# Nanobody variants against a RelE/ParE family toxin

Our target is a bacterial toxin of the RelE/ParE family, part of a type II toxin-antitoxin system. The site spans helices, strands and loops, including the N-terminal tail, and mixes charged side chains with nonpolar ones.

Here is the target: MPKADPNQRPTAAKHKARRRSYRIELKPSAERDLAGLERRDLLRVARKIDGLADDPRPAGAEKLSGEDDLWRIRAGDFRIIYTIRDDVLLVLVVRVGHRREVYRKR

And here is our starting binder, a nanobody: QVQLQESGGGLVQPGGSLRLSCAASGFRIEFHDMYWVRQAPEKGLEWVSTIRPFLGDQYYKDSVKGRFTVSRDNAKNTLYLQMNSLKPEDAAQYYCATEKYVGGEWKTYRGQGTQVTVSS

Computed backbone of the complex, before any changes:
């Protein structure tokens, strides 16, 4: 992977032409959260996460209070916590958790 | 730890076919952009194909469109590149690769590659 040549890192943005697409990445915590989901829930969450590439602030997204610029959206009974870096077109998913659970350190 | 291991290369005549595999461990390929890149002697790395995370949209370098197909088997955590109608210019060392955001920076992972040789 030639990281030093941005033209060799194709994204959906070049192929969608109509607007910039964000790159979606997962913190290790979010990867672990996703790996623990049943298939049905994983698919629902994955579809919501993928949609953030086209619109990182969709209807229903909430900016959380605090200094960390965290955002939250819902996918069924699950919540997806993420940050948005418009300057580098990055959505970083931080956690995925069931809405009835308090987000605890695990 | 992240590991990628390519296989399936070999010697084939022009017009022939090969299927490359990339076995991944330490992460789930369905959550990351996965790439095929290649390098011919005395040339830089050349992007060949991408499969996007989640829904798996596929993208190709123009010169391989219609001849190459990228795919993955999420259950086996394995990426594939089906190469048909091979041409001498396709001869190269082929690598699968990904990038992960680790410790506040992007880190590139790739395997050791598999050689594709096309000769008459």
């Amino acid at each position: 992977m030639p990281k030093a040549d941005p033209n060799q890192r194709p994204t959906a943005a070049k192929h969608k032409a109509r607007r910039r697409s964000y790159r979606i990445e997962l913190k290790p915590s979010a990867e672990r959260d996703l790996a623990g989901l049943e298939r049905r829930d994983l698919l629902r969450v994955a579809r919501k996460i993928d949609g953030l590439a086209d619109d990182p602030r969709p209807a229903g997204a909430e900016k959380l209070s605090g200094e960390d610029d965290l955002w939250r959206i819902r996918a069924g009974d699950f919540r997806i916590i993420y940050t948005i870096r418009d300057d580098v077109l990055l959505v970083l998913v931080v956690r995925v958790g069931h809405r009835r659970e308090v987000y605890r350190k695990r | 730890q992240v590991q990628l291991q390519e296989s399936g290369g070999g010697l084939v005549q022009p017009g022939g076919s090969l299927r490359l595999s990339c076995a991944a461990s330490g992460f789930r390929i369905e959550f990351h952009d996965m790439y095929w890149v290649r390098q011919a002697p005395e040339k830089g790395l050349e992007w060949v194909s991408t499969i996007r995370p989640f829904l798996g949209d596929q993208y190709y370098k123009d010169s391989v469109k219609g001849r190459f197909t990228v795919s993955r088997d999420n259950a086996k955590n394995t990426l594939y590149l089906q190469m048909n109608s091979l041409k001498p210019e396709d001869a190269a060392q082929y690598y699968c690769a990904t990038e992960k955001y680790v410790g506040g920076e992007w880190k590139t992972y790739r395997g050791q590659g598999t050689q594709v040789t096309v000769s008459s």

Every structure and binding effect we discuss is computed, not measured. Residues are numbered sequentially along each chain, without an antibody scheme. We build each mutant on the best design so far, the reference, and carry its changes forward only if it ranks higher.

1. We first assess Phe31Ile, and its predicted binding is weaker than that of the reference. In CDR1, Phe31 rests against the target's Leu26, Leu34 and Leu42, whereas the mutant cannot be placed reliably. A smaller, branched side chain probably covers these leucines less well than a broad ring.

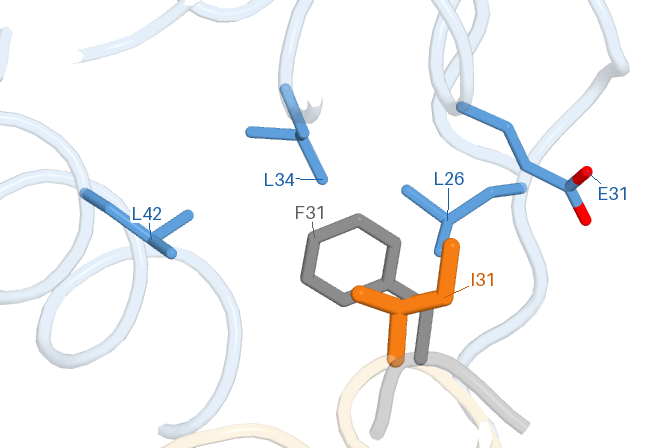
Phe31Ile, with the old side chain gray, the new one orange, and target residues Leu26, Glu31, Leu34 and Leu42 blue. Throughout, dashed lines are the polar contacts of just the one model drawn; the text goes by what most predictions agree on, which may be fewer bonds.

2. After Arg52Trp, modelled binding is worse than that of the reference. Arg52, in CDR2, has no lasting contact with the target at this stage, and the tryptophan mutant has no dependable pose. Added bulk or lost charge could matter, but the contacts do not tell us.

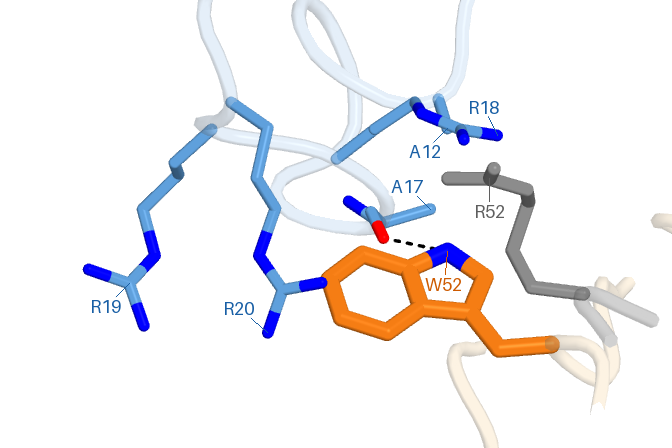
Arg52Trp, with target residues Ala12, Ala17, Arg18, Arg19 and Arg20.

3. Glu99Gln/Tyr101Arg leaves predicted binding about the same. In CDR3, position 99 gives up salt bridges to the target's Arg9 and Arg23 and only grazes its Met1, Pro6 and Arg23, while position 101 moves from target Glu25 to Leu90. The binder shifts, bringing its Val37 against target Pro2 and its Phe54 against target Leu26. Gains may offset losses, and we keep neither change.

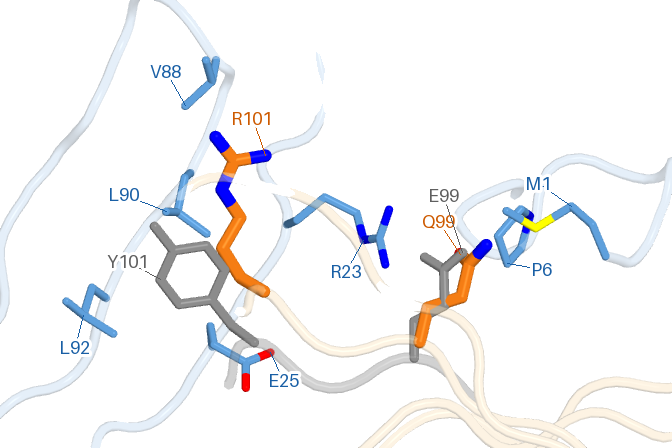
Glu99Gln/Tyr101Arg, with target residues including Met1, Pro6, Arg23, Glu25 and Leu90.

4. With Tyr101Thr, the complex is expected to form less readily. The tyrosine lies against the target's Glu25, and with threonine the binder's placement becomes uncertain. Threonine may simply be too short to cover this stretch of strand.

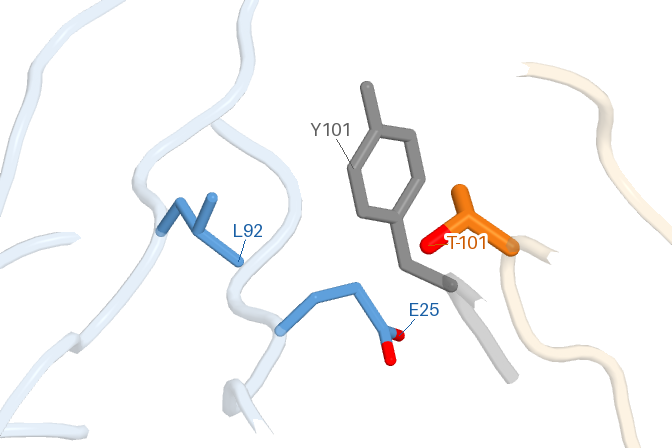
Tyr101Thr laid onto the reference pose, with target residues Glu25 and Leu92.

5. For Phe54Lys, predicted affinity goes down sharply. Phe54, in CDR2, sits on the target's helical residues Ala46 and Ile49, and no trustworthy arrangement emerges with lysine. The likely problem is burying a charge against side chains that cannot replace the water it sheds.

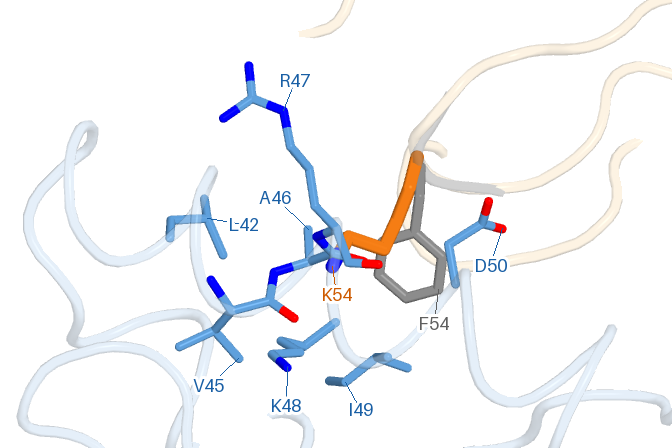
Phe54Lys laid onto the reference pose, with target residues including Leu42, Ala46, Ile49 and Asp50.

6. Next we assess His32Tyr, whose computed binding is stronger than that of the reference. In CDR1, histidine hydrogen-bonds to the target's Glu31; tyrosine keeps that bond, adds one to target Glu25 and leans against it. As the pose adjusts, the binder's Tyr101 gains a backbone hydrogen bond to target Glu25 and contact with target Val88, whose backbone now bonds to the binder's Trp106. Tyrosine's longer reach plausibly helps seat both loops. This becomes our reference.

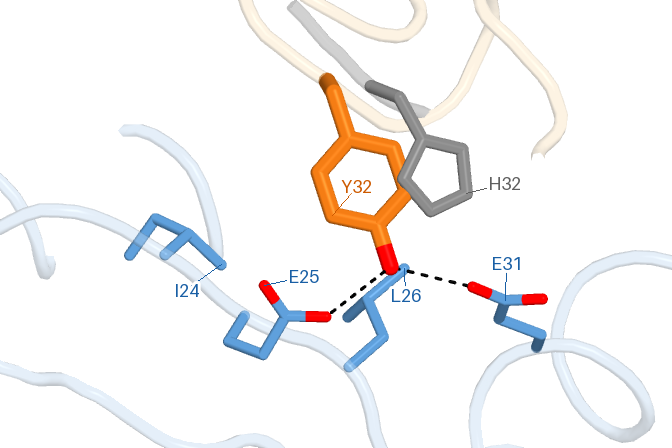
His32Tyr, with target residues Ile24, Glu25, Leu26 and Glu31.

7. After Thr50Ser, predicted binding is on par with the reference. The binder moves, but neither side chain at this CDR2 position steadily engages the target. The lost methyl group seems to matter little, and we stay with threonine.

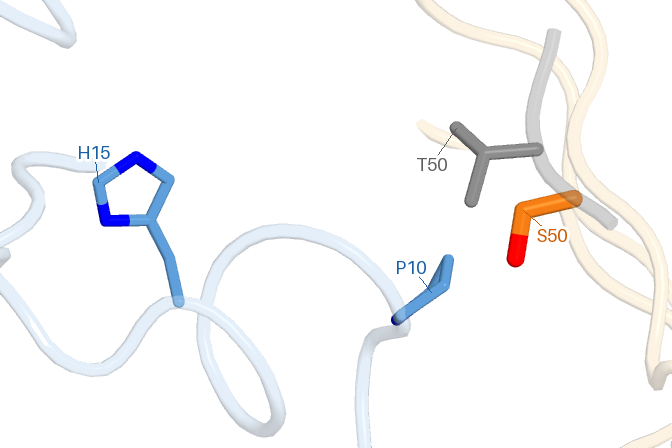
Thr50Ser, with target residues Pro10 and His15.

8. Lys100Asn makes modelled binding much weaker. In the reference, this CDR3 lysine forms a salt bridge with the target's Glu25, while the mutant yields no reliable complex. We can infer that a long, positive side chain suits this acidic neighbourhood better than a short, neutral amide.

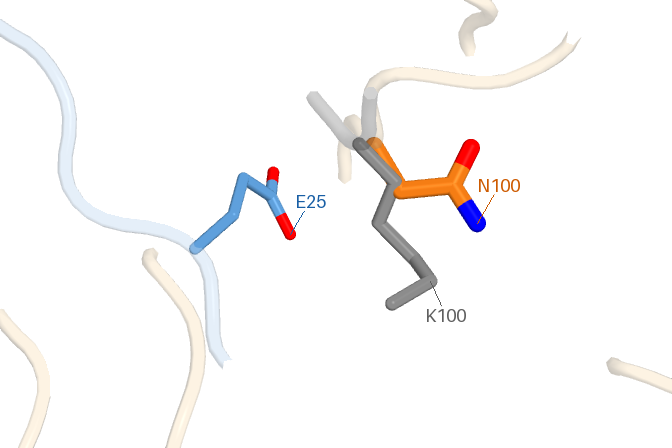
Lys100Asn, with target residue Glu25.

9. Upon Phe54Leu/Glu99Ile, the complex is predicted to form more readily. Leu54 keeps the ring's contacts with the target's Leu34 and Ala46 and adds Ile49. Ile99 trades a salt bridge with target Arg23 for packing against that residue and target Pro6.

The binder also resettles: its Tyr35 hydrogen-bonds to target Arg23, and its Trp47 and Leu55 meet target Pro10 and Ala46, respectively. Meanwhile, its Tyr32 loses the hydrogen bonds to target Glu25 and Glu31, and its Lys100 loses the salt bridge. Better nonpolar fit may outweigh those losses, though we cannot credit either change alone. Both enter the reference.

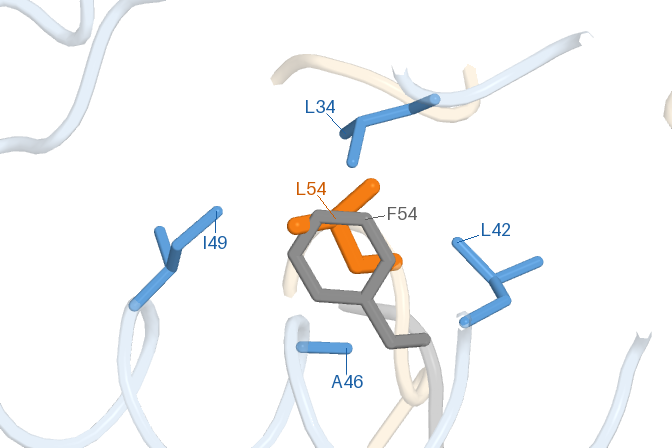
Phe54Leu, with target residues Leu34, Leu42, Ala46 and Ile49.

10. For Asp57Asn, predicted affinity stays about the same. Asp57, in CDR2, lies near another negative charge, the target's Asp50, which asparagine only brushes. Perhaps water already screens the repulsion, leaving little to gain. Aspartate stays.

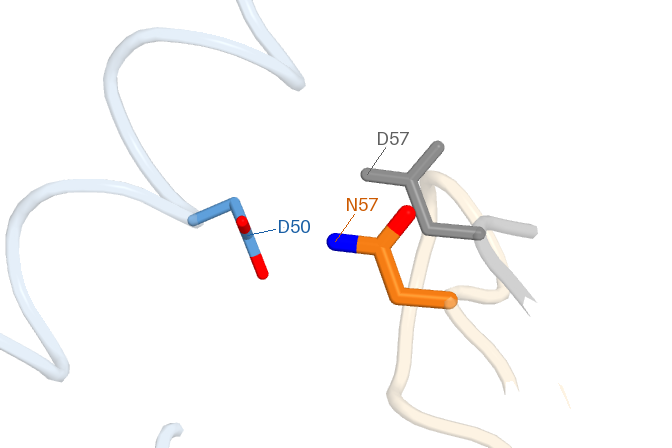
Asp57Asn, with target residue Asp50.

11. Now we assess Ile99Ser, and its computed binding is far weaker than that of the reference. Isoleucine presses against the target's Pro6 and Arg23, whereas serine scarcely reaches its Arg23 and Glu25. A proline ring and an arginine stem both offer nonpolar surface, which a small polar residue presumably leaves uncovered.

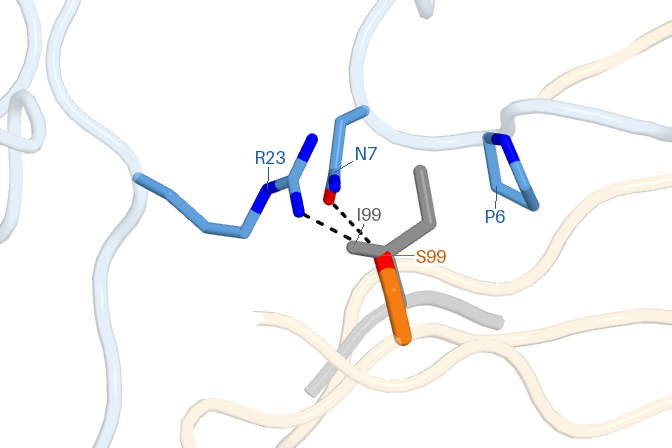
Ile99Ser, with target residues Pro6, Asn7 and Arg23.

12. After Asp33Thr, predicted binding is far worse than that of the reference. This CDR1 aspartate only skims the target's Arg23, and threonine has no steady partner. The binder's Tyr32 regains its bond to target Glu31, while its Trp47 leaves target Pro10. A negative charge near the arginine may help, but these contacts do not explain so large a drop.

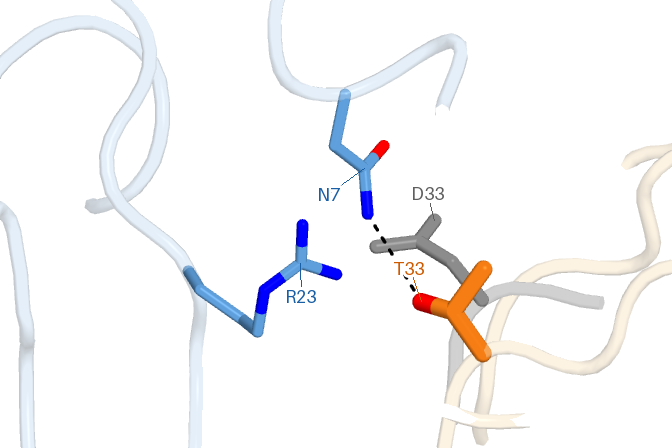
Asp33Thr, with target residues Asn7 and Arg23.

13. Thr50Asn/Ile99Leu makes modelled binding weaker. Position 50 still holds no lasting contact, while Leu99 stays on the target's Arg23 but exchanges its Pro6 for Met1. Isoleucine's branching may fit better here, although either change could be responsible.

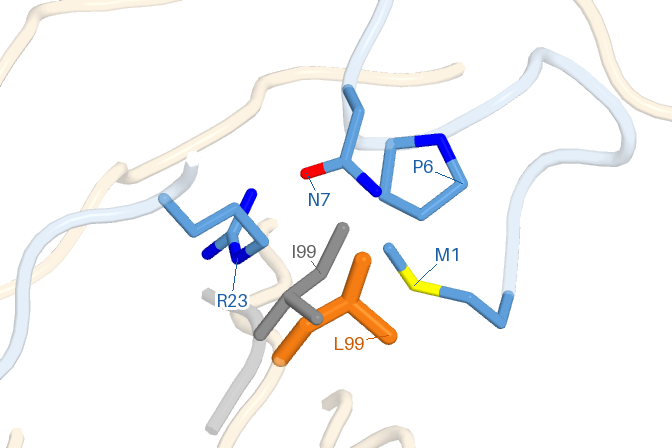
Ile99Leu, with target residues Met1, Pro6, Asn7 and Arg23.

14. With Glu105Ile, the complex is expected to form about as readily. Neither residue at this CDR3 position makes a persistent contact with the target, which probably explains why such different chemistry has so little effect. We keep glutamate.

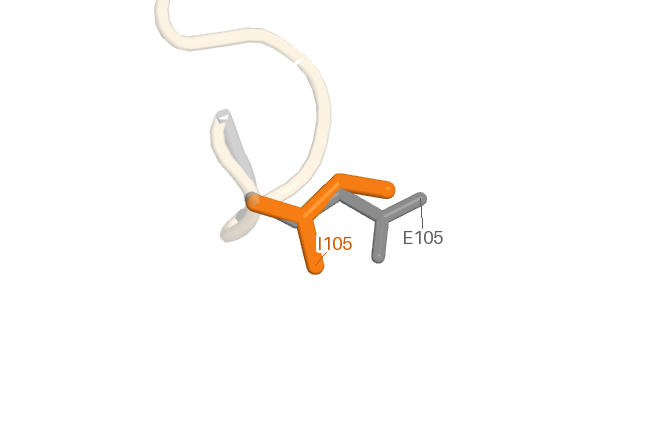
Glu105Ile, with no target residue close enough to be drawn.

15. For Lys100Asn, now made on the current reference, predicted affinity goes down steeply. Here lysine and asparagine both make only glancing contact with the target's Glu25, so a broken salt bridge cannot be the explanation. The binder's Tyr32 does lose its packing against that glutamate, suggesting that lysine may also support its neighbours.

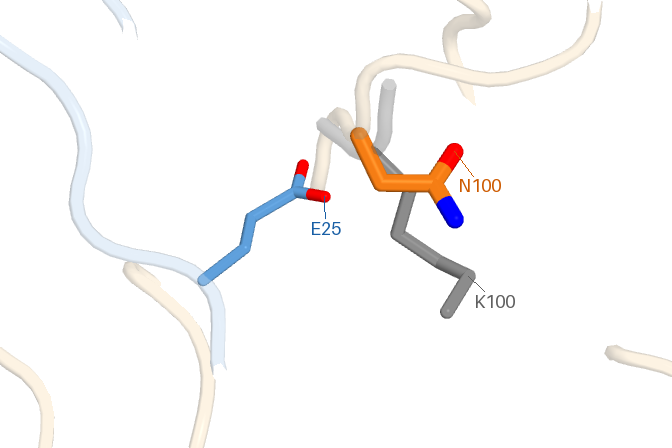
Lys100Asn, with target residue Glu25.

16. We turn to Phe31Arg/Tyr101Met, whose computed binding is much weaker than that of the reference. Phe31 lies on the target's Leu26 and Glu31, while Tyr101 covers the target's Val88 and Leu90 and makes a backbone hydrogen bond to its Glu25. The mutant cannot be positioned with confidence. Losing aromatic surface is a plausible cause, but we cannot apportion it between the changes.

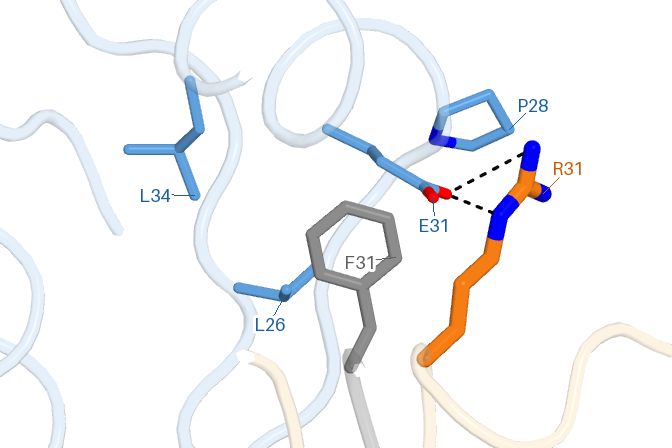
Phe31Arg, with target residues Leu26, Pro28, Glu31 and Leu34.

17. After Tyr101Ala, predicted binding is far worse than that of the reference. The backbone hydrogen bond to the target's Glu25 survives, but this position's contacts with target Val88 and Leu90 disappear. The binder shifts and its Trp106 settles against that valine, apparently without making up the loss. This suggests that the tyrosine side chain itself matters.

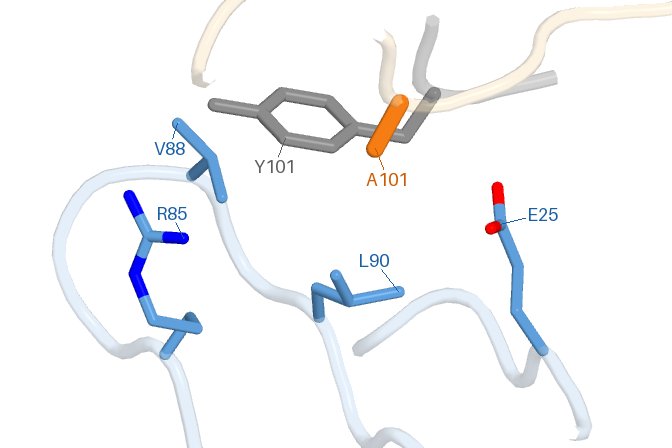
Tyr101Ala, with target residues Glu25, Arg85, Val88 and Leu90.

18. Pro53Leu makes modelled binding much stronger. Proline at this CDR2 position has no stable target contact, whereas leucine reaches Ile24 on a target strand. The binder's Trp47 also picks up target Gln8, though its Tyr32 comes away from target Glu25. Leucine probably buries nonpolar surface that proline cannot reach, and it may also relax the loop's backbone. We carry it forward.

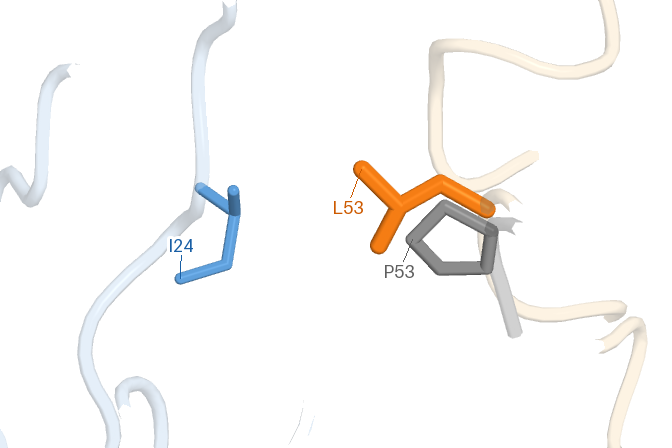
Pro53Leu, with target residue Ile24.

19. Upon Trp106Pro, the complex is predicted to form far less readily. This CDR3 tryptophan lies against the target's Arg23 and Leu90 and hydrogen-bonds to the backbone of its Val88; proline retains only a faint contact with the arginine. As the pose moves, the binder's Tyr35 loses its bond to target Arg23, and its Trp47 leaves target Gln8. Proline lacks both the broad ring and the hydrogen-bond donor, and may distort the loop as well.

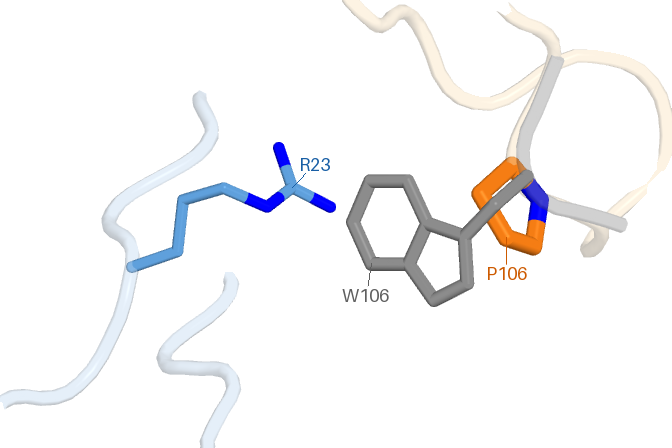
Trp106Pro, with the old binder laid onto the new pose and target residue Arg23.

The best design overall is mutant 18, which carries His32Tyr/Pro53Leu/Phe54Leu/Glu99Ile. Its predicted binding is far better than that of the start, and its interface is modelled with confidence.

Here is its sequence: QVQLQESGGGLVQPGGSLRLSCAASGFRIEFYDMYWVRQAPEKGLEWVSTIRLLLGDQYYKDSVKGRFTVSRDNAKNTLYLQMNSLKPEDAAQYYCATIKYVGGEWKTYRGQGTQVTVSS

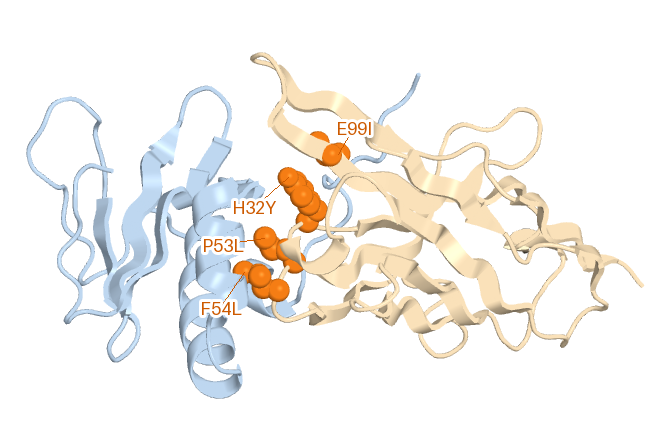
The whole final complex, with the target pale blue, the binder pale orange, and side chains that differ from the start as orange spheres.

So what does this target want from a binder? In CDR2, the predictions favor aliphatic side chains: Leu53 against target Ile24, and Leu54 against target Leu34, Ala46 and Ile49. In CDR3, they favor nonpolar Ile99 along target Arg23, and the large aromatics Tyr101 and Trp106 around target Val88 and Leu90, where packing comes with hydrogen bonds involving the backbone. In CDR1, they favor Phe31 over target Leu26, and tyrosine at position 32, although that tyrosine's initial contacts do not persist. The binder's Asp33 and Lys100 also appear worth keeping, despite little direct contact.

The predictions argue against shrinking the binder's side chains at positions 31, 99, 100, 101 or 106, against lysine at 54, and against tryptophan in place of Arg52, which ends up in a salt bridge with target Asp50. They are largely indifferent to Thr50Ser, Asp57Asn and Glu105Ile. Above all, they favor covering the target's nonpolar patches closely while preserving the charged binder residues that seem to support that fit.